Mutating a nanobody against pantoate--beta-alanine ligase

The target was pantoate--beta-alanine ligase (AMP-forming) from Gammaproteobacteria, and the sequence used may represent just one domain of the enzyme. The site was mostly a surface of beta strands, with hydrophobic side chains among charged and polar ones and a loop alongside.

Target sequence: MNNRTAEQRKIAPGLYKVLSSIADKLQAGERDLDEIIAIAGQELNEKGFRADDIQIRDADTLLEVSENSKRAVILVAAWLGDARLIDNKMVELA

Starting nanobody (VHH): EVQLVESGGGVVQPGGSLRLSCAASGFTISDLILYWYRQAAGIERELIASITNYGDTNYVDSVKGRFTISRDNSENTMYLQMNSLRAEDTGLYYCATLDIGRSRFVPVWGQGTLVTVSS

All structures and outcomes here were computed, and none was checked by experiment. Residues are numbered sequentially along each chain, not by an antibody scheme.

In the starting model, the binder's CDR3 residues L98 and I100 lay against target L75, while its framework residues Y37 and W109 met the target loop spanning A59 to L62. From CDR1, I33 rested on target I86, D87 and N88, and Y35 on M90. Salt bridges joined binder D56 to target R9 and binder R104 to target D53. Each variant was built on the best design so far and compared with it.

1. D31E, in CDR1, left predicted binding about the same. The aspartate had grazed target R84 and I86, and the longer glutamate grazed only I86. The pose shifted, bringing binder Y35 onto target L62 but breaking the salt bridge to target R9, so gains and losses may have cancelled. The starting design was retained.

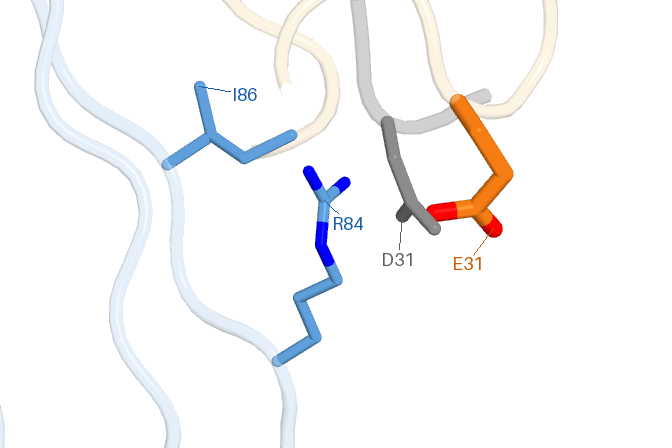
D31E beside target R84 and I86, with the old side chain in gray, the new one in orange and target residues in blue. Dashes in these pictures mark polar contacts in a single prediction; the discussion ignores those that don't recur across predictions.

2. N58D/L98D was predicted to diminish binding sharply. N58 in CDR2 had made no stable contact, whereas L98 had sat against target R57, L62 and L75. The variant could not be placed reliably on the target. Burying a charge beside leucines was a plausible cause, though the two mutations were not separated.

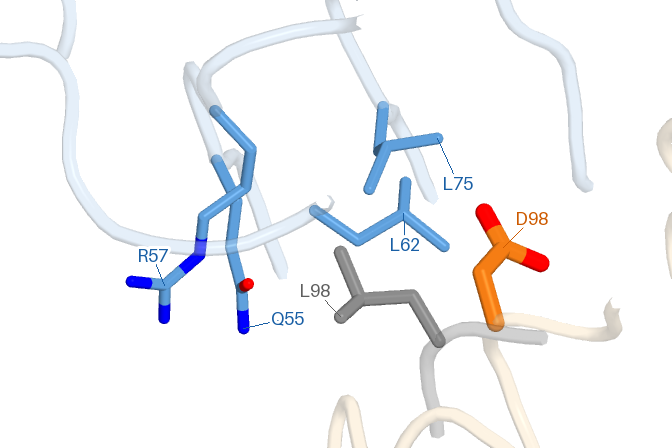
L98D with target Q55, R57, L62 and L75.

3. With S50R/R104Y, the modelled interaction got weaker. S50 in CDR2 had only brushed target M90, and R104 in CDR3 had paired with target D53. No dependable pose emerged, so crowding at position 50 and loss of the charge pair remained only possible explanations.

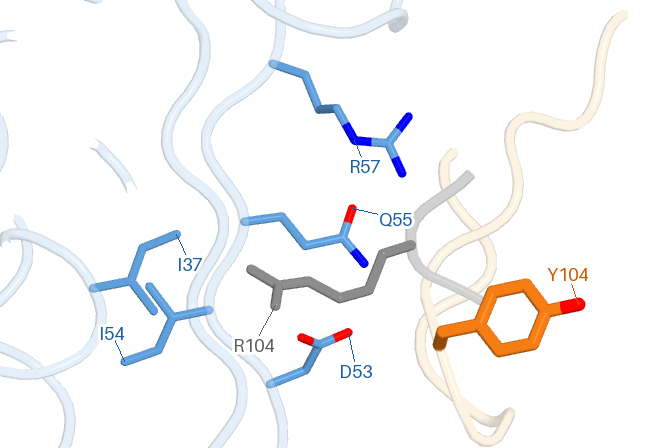
R104Y, with the variant laid onto the earlier design's pose, near target D53, Q55 and R57.

4. F105W, in CDR3, was predicted to boost binding greatly. The phenylalanine had hardly reached target R57. In a shifted pose, tryptophan lay against target D53, Q55, L75, V76, A77 and I86, made backbone hydrogen bonds to D53, Q55 and R57, and bonded to the backbone of D53. The larger indole, which also offers an NH donor, probably suited this partly greasy, partly polar patch. Binder I100 and R102 also engaged target R84, although the salt bridge to R9 was lost. This became the best design so far.

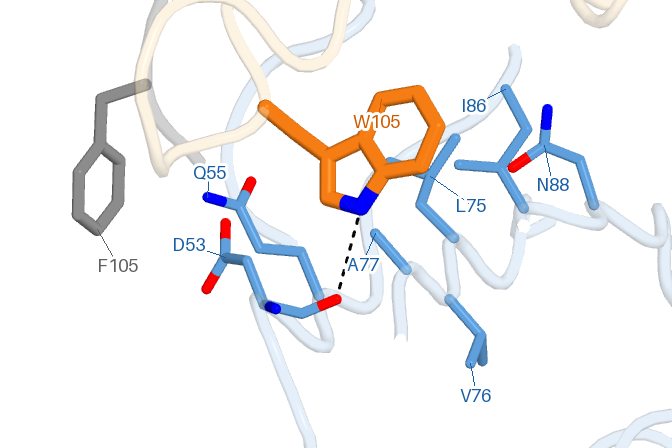
F105W, with the old binder laid onto the new pose, among target D53, Q55, L75, V76, A77 and I86.

5. The predicted effect of I33V, in CDR1, was negative. Both side chains rested on target N88, so the local contacts did not explain it. The pose moved and binder W105 lost its backbone hydrogen bond to target Q55, suggesting that a small trim here could disturb CDR3.

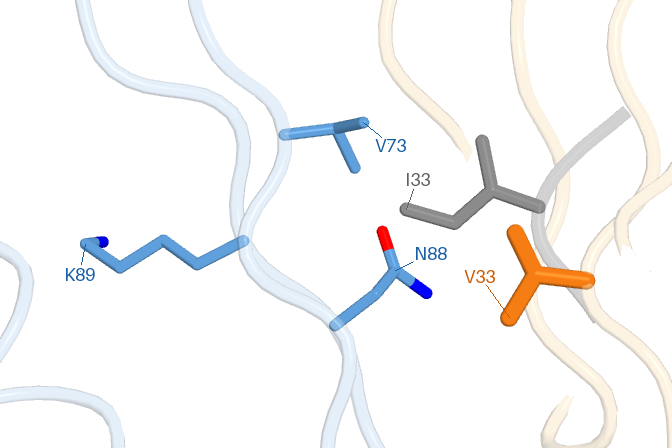
I33V near target V73, N88 and K89.

6. D31N/R104P weakened the modelled interaction. Binder position 31 loosened its contact with target I86, and proline lost the arginine's light touch on target D53 and Q55. As the pose shifted, backbone hydrogen bonds from binder G101 and R102 to target R84, and from W105 to target D53, disappeared. Proline may have distorted CDR3, but its share was not isolated.

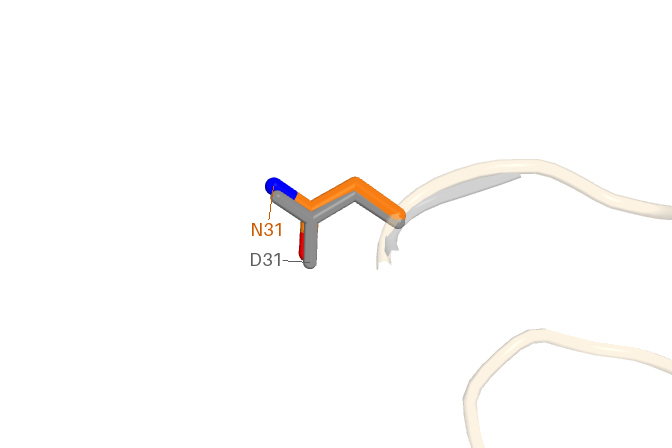
D31N, with the old binder laid onto the new pose and no target residue close enough to draw.

7. For D31E/N58Y, the predicted effect was positive. E31 lay against target I86 as aspartate had, while Y58 reached target R71 with both packing and a hydrogen bond, where asparagine had had no steady partner. Those new contacts made tyrosine the likelier contributor, although D31E had been tested alone only in an earlier background. Both mutations were carried forward.

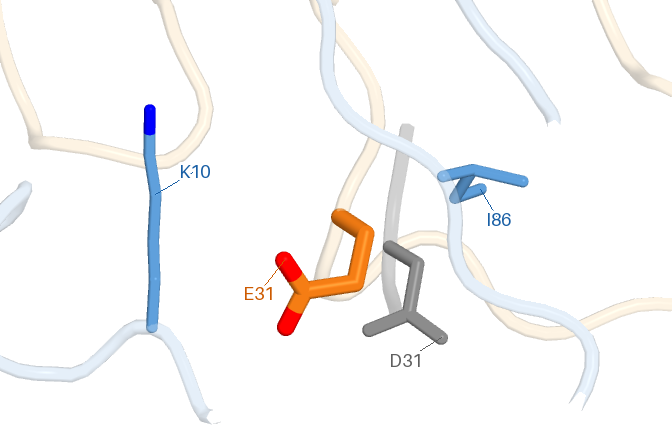
D31E with target K10 and I86.

8. Y54R, in CDR2, was predicted to diminish binding. The tyrosine's hydrogen bond to target D87 gave way to arginine packing against target L85, and binder W105 lost its backbone bond to target Q55. An acidic neighbour evidently did not guarantee a salt bridge, perhaps because the geometry was unsuitable.

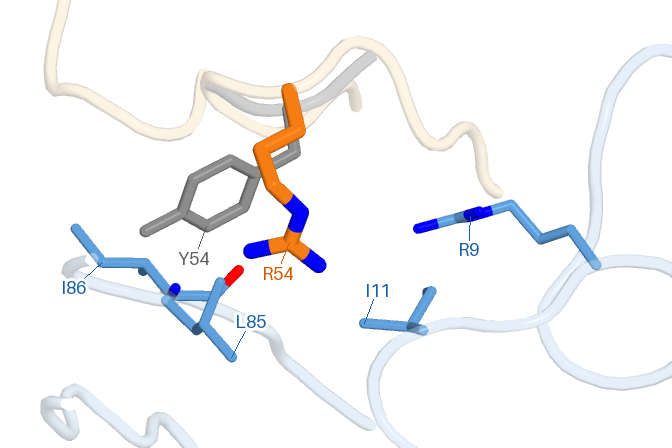
Y54R, with the old binder laid onto the new pose, near target R9, I11, L85 and I86.

9. The modelled interaction got stronger with S50N. Serine had only skimmed target M90, whereas asparagine packed against it and hydrogen-bonded to target R71, probably thanks to its longer reach. Binder Y58 gave up its own bond to R71, but Y35 gained contact with target M90, Y37 with the backbone of target D60, and Y54 with target R4. The mutation was kept.

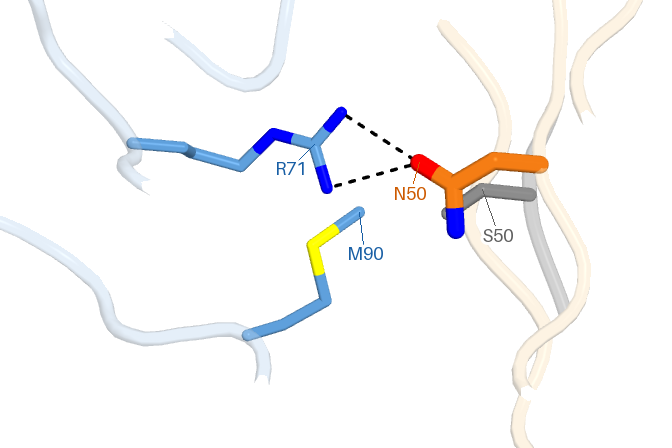
S50N with target R71 and M90.

10. S103G, in CDR3, had an essentially neutral predicted effect. Serine and glycine both made only glancing contact with target D52, D53 and R84, suggesting that the side chain contributed little. Some contacts elsewhere dropped out, including binder R102's backbone bond to target R84, without evident cost. Serine stayed.

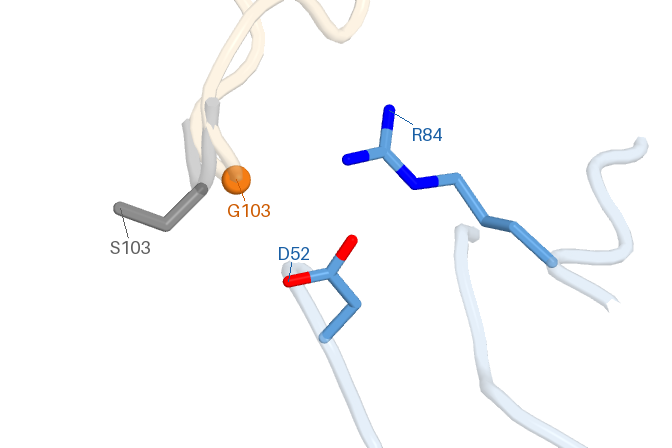
S103G near target D52 and R84.

11. N50S/W105F, a double reversion, made the modelled interaction much weaker. Serine lost the hydrogen bond to target R71. Phenylalanine still touched target D53, Q55 and L75 in the shifted pose, but no longer V76, A77 or I86, and kept only the backbone bond to R57. Both losses probably mattered, since each forward mutation had helped on its own.

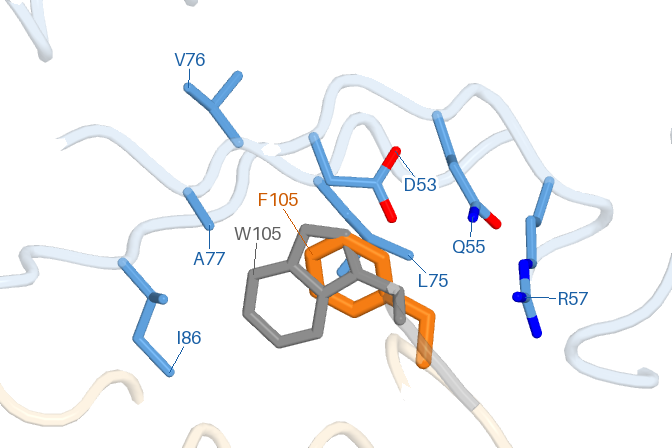
W105F among target D53, Q55, R57, L75, V76, A77 and I86.

12. N50F/Y54T had a negative predicted effect. F50 still lay on target M90 but could not hydrogen-bond to R71, and the short T54 lost the tyrosine's contacts with target R4 and D87. Either change in CDR2 could have been responsible.

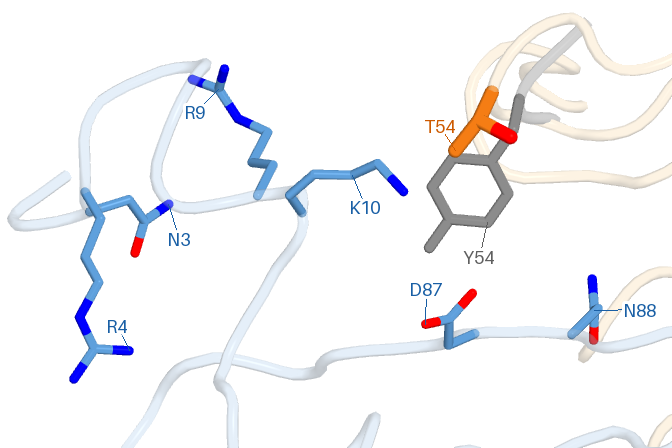
Y54T with nearby target residues including R4, D87 and N88.

13. L32I/Y35E, in CDR1, was predicted to diminish binding severely. Position 32 moved from the fringe of target I86 and N88 onto L75. E35 kept the tyrosine's contact with target L62 but not M90, and binder N50 lost its bond to target R71. A carboxylate in this hydrophobic patch was a likely liability, though L32I may also have rearranged the loop.

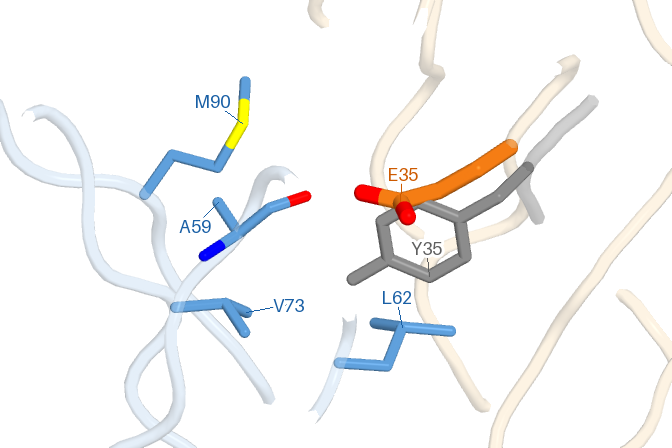
Y35E with target A59, L62, V73 and M90.

14. The predicted effect of S30T/R104L was strongly negative. Position 30 in CDR1 had no lasting contact either way, and leucine lost only the arginine's faint contact with target D53 and Q55. These local changes explained little, but the pose shifted, and binder E31 came away from target I86 and N88, as did I33 from target M90.

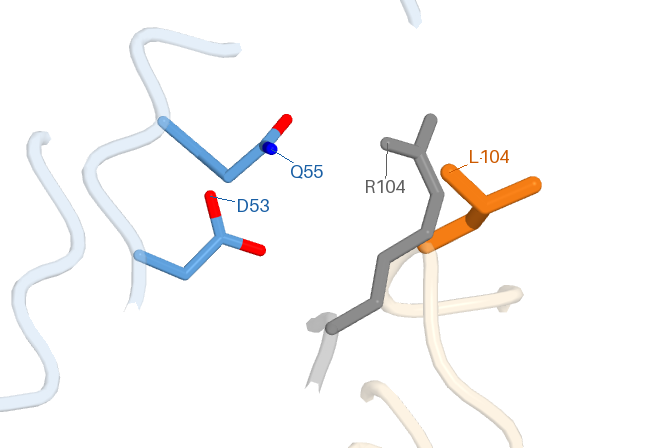
R104L near target D53 and Q55.

15. With I33Y, the modelled interaction became weaker. Tyrosine kept the contacts with target N88 and M90, added V73 and hydrogen-bonded to the M90 backbone. However, binder Y35 and N50 both lost their packing against M90, and the bond to target R71 passed from N50 to Y58. The bigger ring apparently gained its contacts at its neighbours' expense.

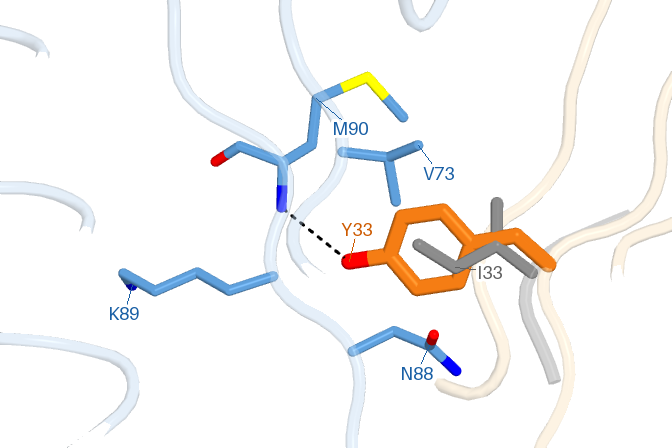
I33Y with target V73, N88, K89 and M90.

16. R104D was predicted to diminish binding by a wide margin. Arginine had lightly touched target D53 and Q55, while aspartate just reached R57 in a shifted pose that cost binder E31 and I33 contacts. Repulsion from target D53 was plausible. Every replacement at 104 had removed the positive charge and fared worse, consistent with an electrostatic role, though only this one was tested alone.

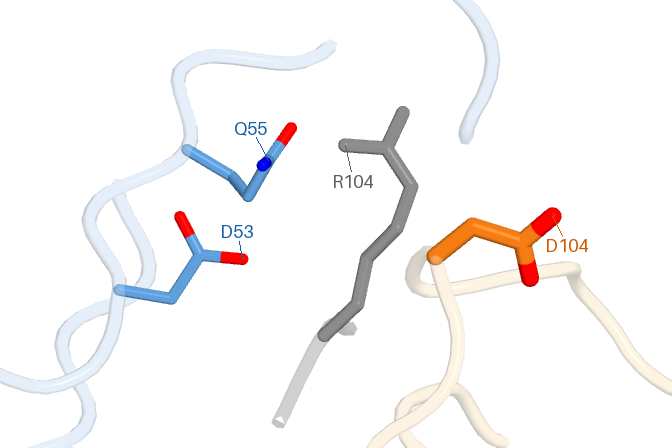
R104D near target D53 and Q55.

17. Y58D gave a negative predicted effect. Aspartate formed a salt bridge with target R71 in place of the ring's packing, but contacts from binder E31 to target N88, Y37 to L62 and Y54 to R4 vanished. Charged groups pay a price for shedding water, and the new pair apparently did not make up for the losses.

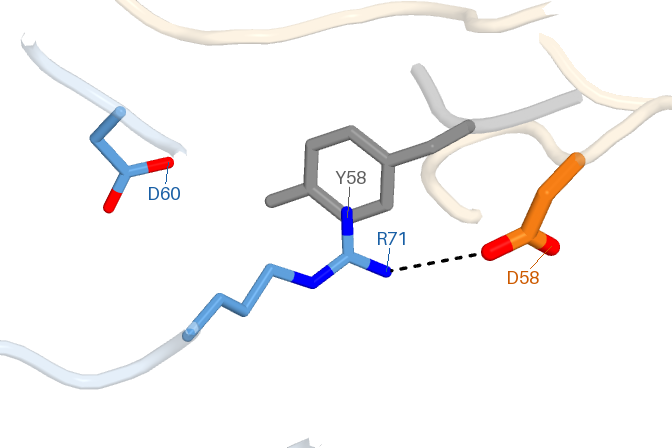
Y58D with target D60 and R71.

18. After Y58N/W105F, the modelled interaction was far weaker. Asparagine lost contact with target R71, and phenylalanine retained only a backbone hydrogen bond to target R57 as the pose shifted. The earlier single mutation at 105 suggested that losing tryptophan was a major cause, but this pair did not separate the effects.

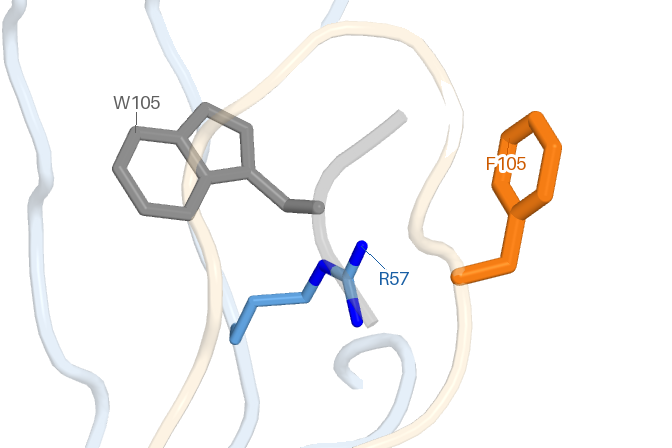
W105F, with the old binder laid onto the new pose, beside target R57.

The best design overall was variant 9, carrying D31E/S50N/N58Y/F105W. It was predicted to bind far better than the starting nanobody, and its interface was modelled with confidence.

Final sequence: EVQLVESGGGVVQPGGSLRLSCAASGFTISELILYWYRQAAGIERELIANITNYGDTYYVDSVKGRFTISRDNSENTMYLQMNSLRAEDTGLYYCATLDIGRSRWVPVWGQGTLVTVSS

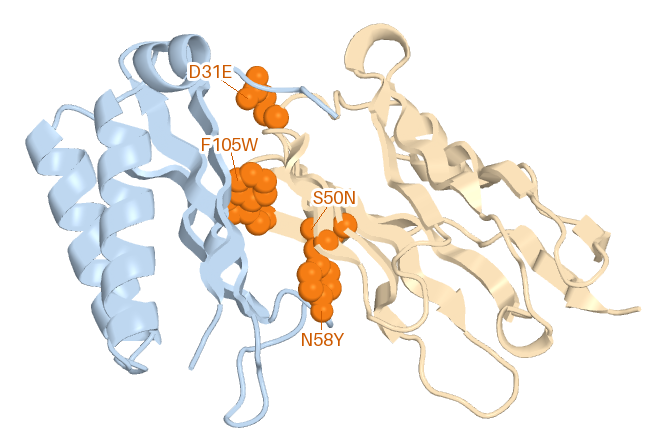
The whole final complex, with the target in pale blue, the binder in pale orange and side chains that differ from the start as orange spheres.

Above all, the predictions favored tryptophan at binder position 105, covering target L75, V76, A77 and I86 while hydrogen-bonding along D53 to R57. Around it, the best model had hydrophobic L98 and I100, backbone bonds from G101 and R102 to target R84, and arginine at 104 despite its sparse contacts. Near target M90, the preferred binder residues were a medium-sized isoleucine at 33, tyrosine at 35 and an asparagine at 50 that could also bond to target R71. Tyrosines at 54 and 58 suited target D87 and R71 respectively, while position 31 tolerated either acidic residue and 103 accepted glycine.

The predictions disfavored shrinking 105, making 33 smaller or larger, putting arginine at 54, and placing aspartate at 58 or 104. Acidic residues at 35 and 98, facing the hydrophobic patch, also looked unfavorable, though that evidence came only from paired mutations.